# Reshaping a nanobody against a bacterial PaaI family thioesterase

The starting design was a nanobody (VHH) of 126 residues, modelled against a bacterial PaaI family thioesterase.

Target sequence: MRLLYLGDGEASFEAFPSRKFYNPQQRTHGGYAAALLDSAMGCAIFSRLGKESNFGTIELKVNFVRGIFAETGRLTCTGKVIHFGRRIQTAEARIIDAAGKLYAHGSGTFMVYNE

Starting design: QVQLVESGGGLVQAGDSLRLSCAASGRGIRLNTVAWFRQAPGKEREFVAAIVLLFEITYYADSVRGRFTISKDNAKNTVNLRMNSLKSEDTAIYYCAAARTFREDEVSLLGQYDYWGQGTQVTVSS

Structure prediction before any mutation:
Amino acid sequence: MRLLYLGDGEASFEAFPSRKFYNPQQRTHGGYAAALLDSAMGCAIFSRLGKESNFGTIELKVNFVRGIFAETGRLTCTGKVIHFGRRIQTAEARIIDAAGKLYAHGSGTFMVYNE
Amino acid sequence: QVQLVESGGGLVQAGDSLRLSCAASGRGIRLNTVAWFRQAPGKEREFVAAIVLLFEITYYADSVRGRFTISKDNAKNTVNLRMNSLKSEDTAIYYCAAARTFREDEVSLLGQYDYWGQGTQVTVSS
């Protein structure tokens, strides 16, 4: 994964799927897309919290739209903060390719521990 | 209002090492990227190195890769540039710069940085 943009409650990174993330049916595990989305949402929240803050995922919802294969190539995962409270944050994220096709999207709820 | 203060410059011999530090102060502003630029006499300001603070991802100009190391010191809340194997062509005023955002394809561009220090002189004699 390579970071492309960070700031203002938004983060983007690129990823390249590989066969090491395949399930027995020879496509990427659903957990692969979920991990990308969670990471993008977390990075977006970090961009507003900073390094001294601890927070964690409370809930994550993922919608799988298109199958991801090694041959899919470069994916861009973008996360954005929806709500930024003192203890509770929500964010959304999506995974797209260079042509703009949507592979997965989701939302999550996060909590700050050191309030 | 962010204020950047450089320190650690000086006169050294070719082959020596030097450590520059950049301290940032200011309220209510989160910085995501810190970089070092330099300007030799009669030349344009050029990129040296950058660090993405949250993830400590680093970038280097080709002319310094392998010789210079950018890092952050959480205890002192500074960003440091360790300069090894210094050459006479490294002689310049070194500027600390910082940005509220990070864009990977613009990390070496002057316009990416919102805040600038006053600079510290590094002189490398033969």

Numbering runs sequentially along each chain and follows no antibody scheme. All structures and effects described here were computed, and none was measured experimentally.

CDR3 lay along a strand near the target's N terminus. Its F102 and E104 made backbone hydrogen bonds with target L6 and L4, respectively, while R103 rested on target Y5 and E104 formed a salt bridge with target R2. From CDR2, L54, F55 and I57 together covered target L3 and L6 on the strand and C43 and F46 on a helix. In CDR1, N32 touched target L6, and R30 hydrogen-bonded to the target backbone at S47 and R48.

Each design was made from, and compared with, the best one so far, called the incumbent.

## R30L/F55L/R100K/R103D

R30L/F55L/R100K/R103D was predicted to impair binding severely. The model could not place this design reliably. Leucine cannot supply R30's side-chain hydrogen bonds, F55L removed a ring from the hydrophobic patch, and R103D put a short acid where arginine had rested on target Y5. R100 had no stable contact to lose. The damage cannot be assigned to any one change.

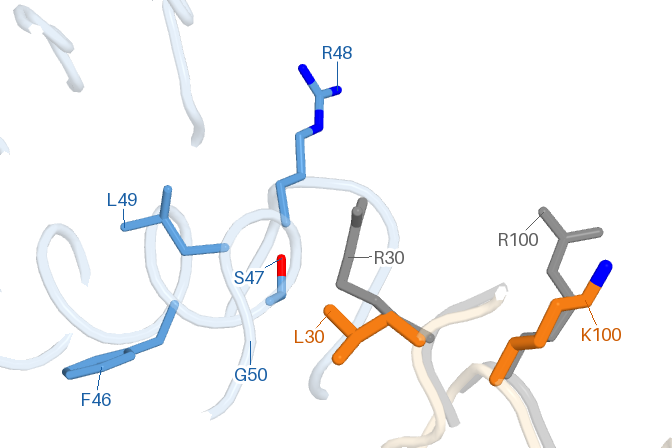
R30L and R100K near target F46 to G50, with old side chains gray, new ones orange and target residues blue. Dashes in these pictures mark polar contacts in a single prediction; the description keeps to bonds found in a majority of the models.

## E104L

E104L was predicted to be neutral, so the incumbent stayed. Leucine gave up the salt bridge but packed against target R2 and L4 and kept the backbone hydrogen bond to L4. The charge pair was apparently dispensable, perhaps because exposed salt bridges must compete with water.

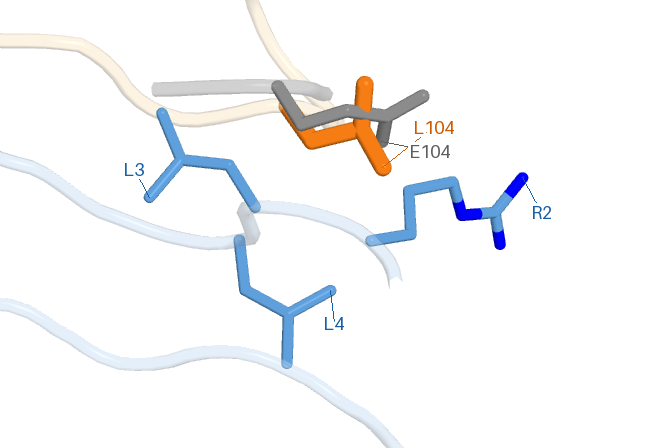
E104L beside target R2, L3 and L4.

## I57K

I57K made the design less likely to bind, by the model. Isoleucine had packed against target L3, whereas lysine found no lasting partner. A flexible, charged side chain probably covers a leucine poorly, and a new contact between binder R30 and target F46 did not compensate.

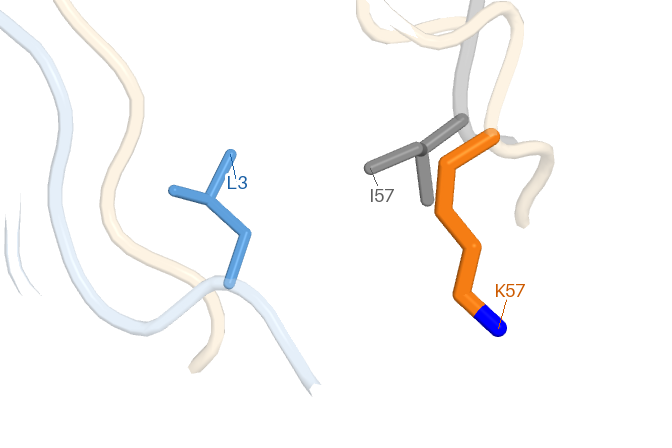
I57K beside target L3.

## N32Q

N32Q was predicted to improve binding and was carried forward. Glutamine kept the contact with target L6 and added a hydrogen bond to the backbone of target S47. Its extra methylene plausibly gave the amide enough reach to link strand and helix. Binder T101 also came to rest on target Y5.

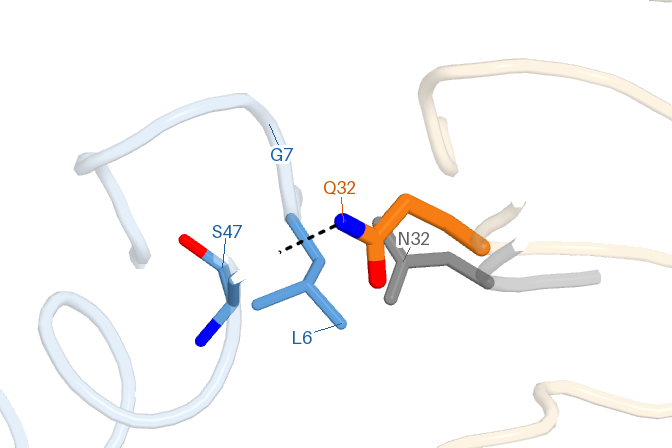
N32Q with target L6, G7 and S47.

## E104W

With E104W, predicted binding was essentially unchanged, and the N32Q design remained the incumbent. Like leucine, tryptophan replaced the salt bridge with packing on target R2 while preserving the contact and backbone bond with L4. Binder R30 lost a contact with target L49. Position 104 seemed tolerant, probably because its backbone bond requires no particular side chain.

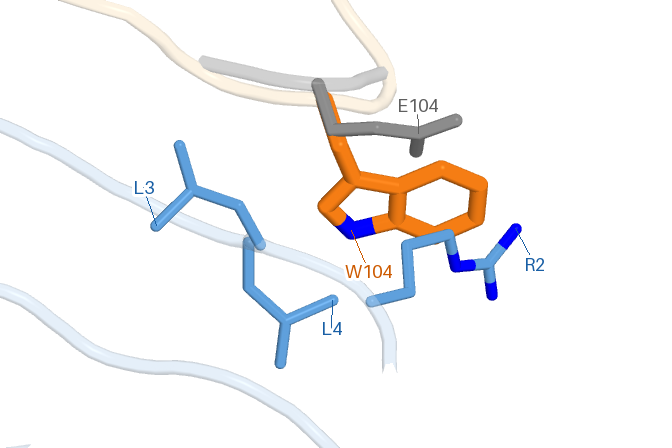
E104W beside target R2, L3 and L4.

## G28T/L54R/E56G/E104Y

The combination G28T/L54R/E56G/E104Y was predicted to be beneficial and became the incumbent. L54 had packed on target L6 and F46. Arginine instead lay against F46 and S47 and hydrogen-bonded to the target backbone at F46, S47 and L49. A helix end typically exposes carbonyl oxygens, which suit arginine's donors.

Y104 hydrogen-bonded to target R2 and kept the L4 interactions, while T28 and G56 had no stable contacts. Binder F55 gained packing on target F46, F102 lost its packing on L6, and R30 left R48 and L49, now pairing with target D8. R54 is an attractive explanation, but this design did not isolate it.

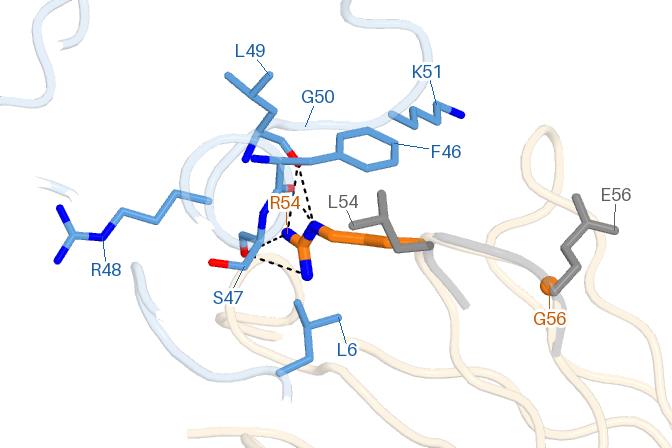
L54R and E56G with target L6 and F46 to K51.

## R54N/F55Y/F102H/Y104R

The model rated R54N/F55Y/F102H/Y104R far less likely to bind. The shorter N54 hydrogen-bonded to the target backbone only at F46. Y55 lost target L3, and H102 no longer packed on target L4 or Y5. R104 brought a positive charge close to target R2. Any of these could have contributed, and binder R30's return to target R48 did not offset them.

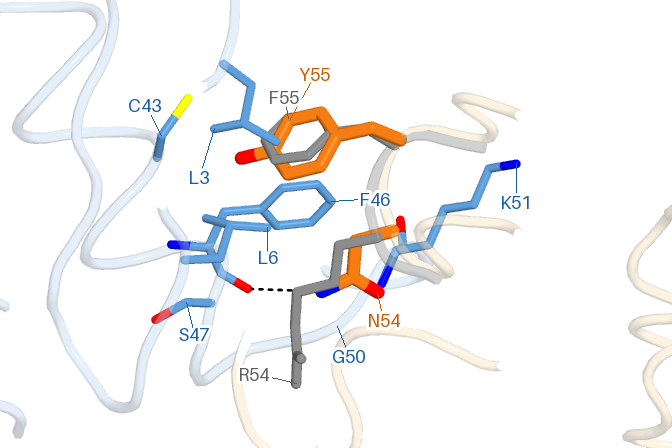
R54N and F55Y with target L3, L6, C43, F46 and S47.

## R30A/R100N/F102D/R103K

R30A/R100N/F102D/R103K was predicted to be strongly deleterious, and no reliable complex emerged. Alanine could not keep the salt bridge with target D8, and aspartate put a charge where F102 had covered target L3, L4 and Y5. Both seem likelier causes than the conservative R103K or the replacement of R100, which had only grazed the target.

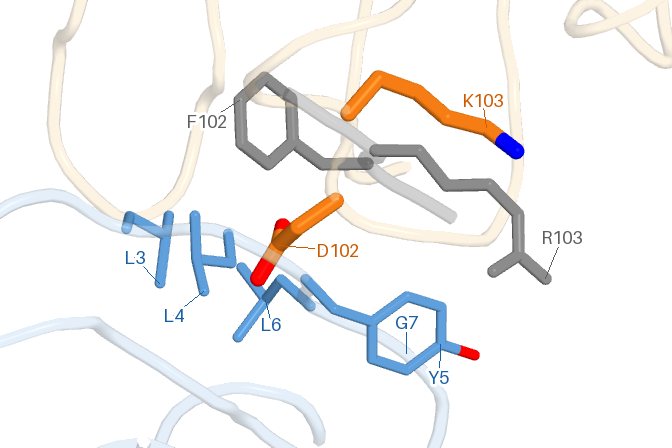
F102D and R103K laid onto the incumbent's pose, beside target L3 to G7.

## T33A/R54L/Y104E/D105E

Next came T33A/R54L/Y104E/D105E, predicted to impair binding sharply. L54 packed on target L6, C43 and F46 but lacked arginine's hydrogen bonds, while E104 restored the salt bridge with target R2. Binder F55 lost target F46, and F102 lost L4 and Y5, despite small gains elsewhere. Positions 33 and 105 had no stable target contact before or after, though they might influence loop shape. The reversions at 54 and 104 hint that one or both of those positions contributed to the earlier gain.

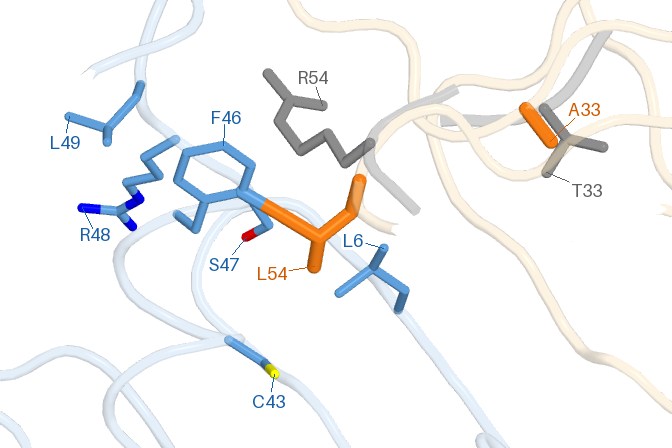
R54L and T33A with target L6, C43 and F46 to L49.

## I29T/R30K/R103M/Y104W

For I29T/R30K/R103M/Y104W, the prediction was a large impairment, with no trustworthy placement. The replaced residues had touched target G50, D8, Y5 and R2/L4, respectively. Tryptophan at 104 had been tolerated in an earlier background, which casts some suspicion on the other changes, but the contacts cannot settle the cause.

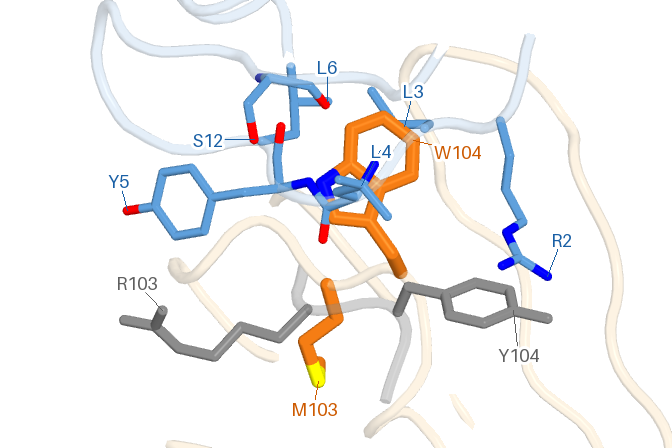
Y104W and R103M laid onto the incumbent's pose, beside target R2 to L6.

## F55V

F55V was predicted to be deleterious. Phenylalanine had spanned target L3, L6, C43 and F46, whereas valine only brushed L3. Hydrophobic character alone appeared insufficient without the size to reach across this patch. Binder R30 also sat close to the like-charged target R48.

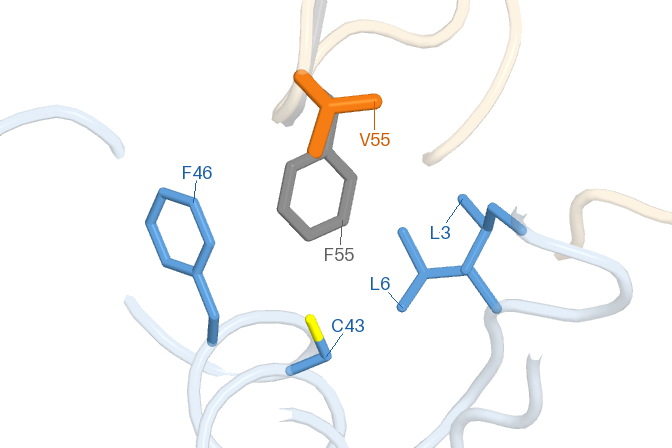
F55V facing target L3, L6, C43 and F46.

## I29S/R30K/T101W/F102Y

By the model, I29S/R30K/T101W/F102Y was much less likely to bind. S29 lost the contact with target G50, but K30 kept the salt bridge to D8, and W101 touched G7 as well as Y5. Y102 retained phenylalanine's interactions, adding packing on target L6 and a hydrogen bond to the L3 backbone. These mostly favorable-looking contacts do not explain so large a drop.

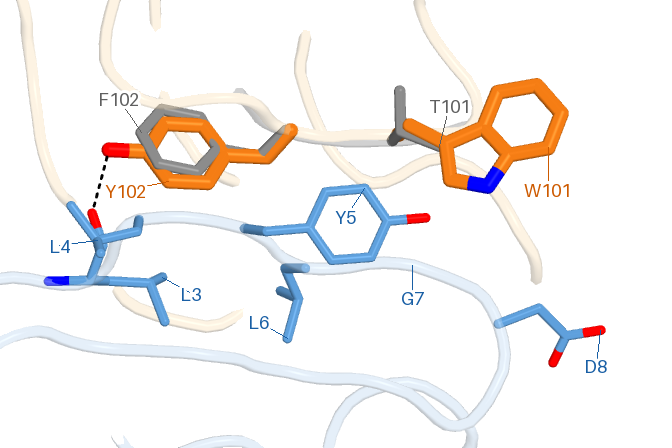
F102Y and T101W along target L3 to D8.

## Q32M/F55H/R103H/Y104V

Q32M/F55H/R103H/Y104V was predicted to impair binding heavily, and its position on the target was uncertain. Methionine lacks the amide with which Q32 had reached target S47, and histidine is smaller and more polar than F55. The side chains resting on target Y5 and R2 were shortened too, so the causes remain entangled.

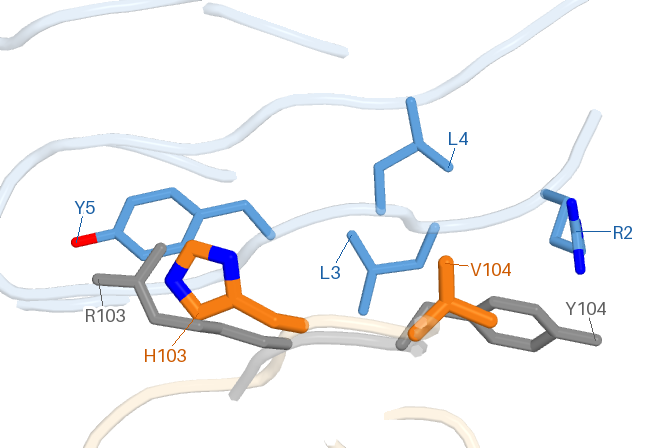
Y104V and R103H beside target R2 to Y5.

## I29D/R100H/F102G/R103P

A strongly deleterious effect was predicted for I29D/R100H/F102G/R103P, which yielded no dependable binding pose. Glycine removed F102's ring, and proline, with its restricted backbone, could have distorted the segment paired with the target strand. I29D also placed a charge where isoleucine had touched target G50. None of these effects was isolated.

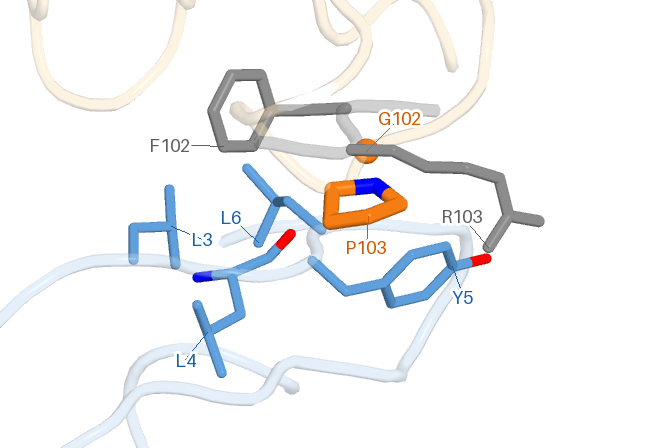
F102G and R103P laid onto the incumbent's pose, beside target L3 to L6.

## R54Y

R54Y left the design less likely to bind, by the model. Tyrosine kept target F46 and reached G50, K51 and E52, hydrogen-bonding to the G50 backbone. However, arginine's bonds to target F46, S47 and L49 disappeared, and binder F55 lost target L3. This single change suggests that bonding to the helix end was worth more than packing on the loop beyond it.

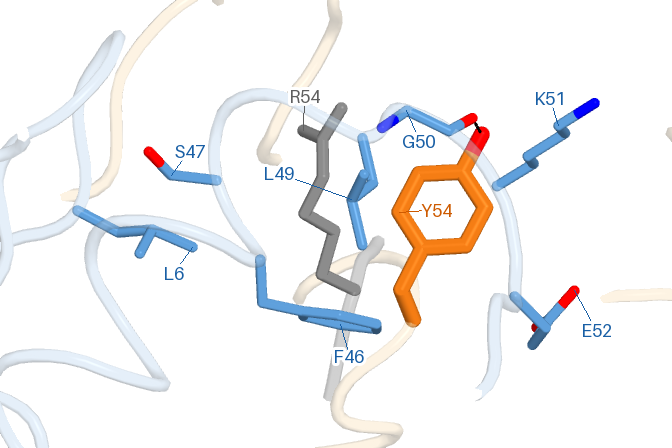
R54Y with target F46, S47 and L49 to E52.

## Q32F/L53P/R54L/T101V

Q32F/L53P/R54L/T101V was predicted to be highly deleterious, and the model found no convincing placement. Neither F32 nor L54 can offer the side-chain hydrogen bonds that had held the target backbone around S47. L53 had no stable contact, but proline there might have reshaped CDR2. T101V, beside target Y5, was a milder substitution.

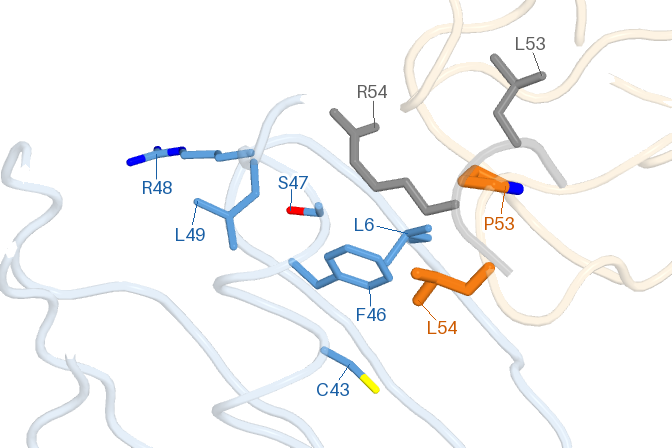
R54L and L53P laid onto the incumbent's pose, near target L6, C43 and F46 to L49.

## F102S

F102S was predicted to impair binding drastically, leaving no reliable pose. Serine could in principle keep the backbone bond to target L6, but it cannot cover L3, L4 and Y5. With nothing else changed, the result points to the phenylalanine side chain as an anchor.

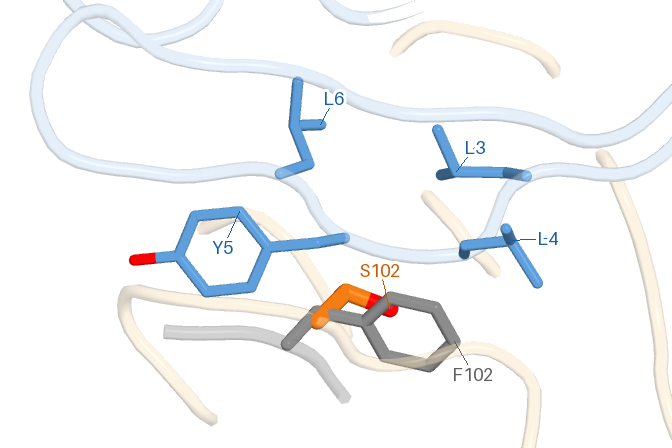
F102S beside target L3 to L6.

## The overall best design

The best design carried G28T/N32Q/L54R/E56G/E104Y. It was far more likely to bind than the start, by the model, and its interface was predicted with confidence.

Final sequence: QVQLVESGGGLVQAGDSLRLSCAASGRTIRLQTVAWFRQAPGKEREFVAAIVLRFGITYYADSVRGRFTISKDNAKNTVNLRMNSLKSEDTAIYYCAAARTFRYDEVSLLGQYDYWGQGTQVTVSS

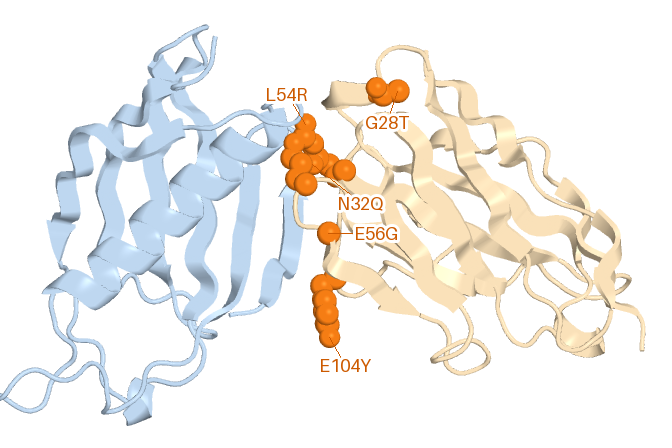
The final complex, with the target pale blue, the binder pale orange and side chains that differ from the start as orange spheres.

## What this target wants from a binder

Along the target strand, the predictions favor CDR3 backbone pairing through binder positions 102 and 104, with phenylalanine at 102. Position 104 accepted glutamate, leucine or tryptophan about equally, and the best design had tyrosine. Over target L3, L6, C43 and F46, they favor a large hydrophobic ring at binder 55, supported by isoleucine at 57.

At the helix end, the predictions favor long hydrogen-bond donors: glutamine at binder 32 and arginine at 54. Binder I29, R30, T101 and R103 also contacted the target, but were changed only in groups, so their individual value is unknown.

The predictions disfavor shrinking 55 or 102, putting lysine at 57, or trading R54 for tyrosine. Positive charge near target R2 and prolines in the binding loops also warrant caution, although both appeared only alongside other changes.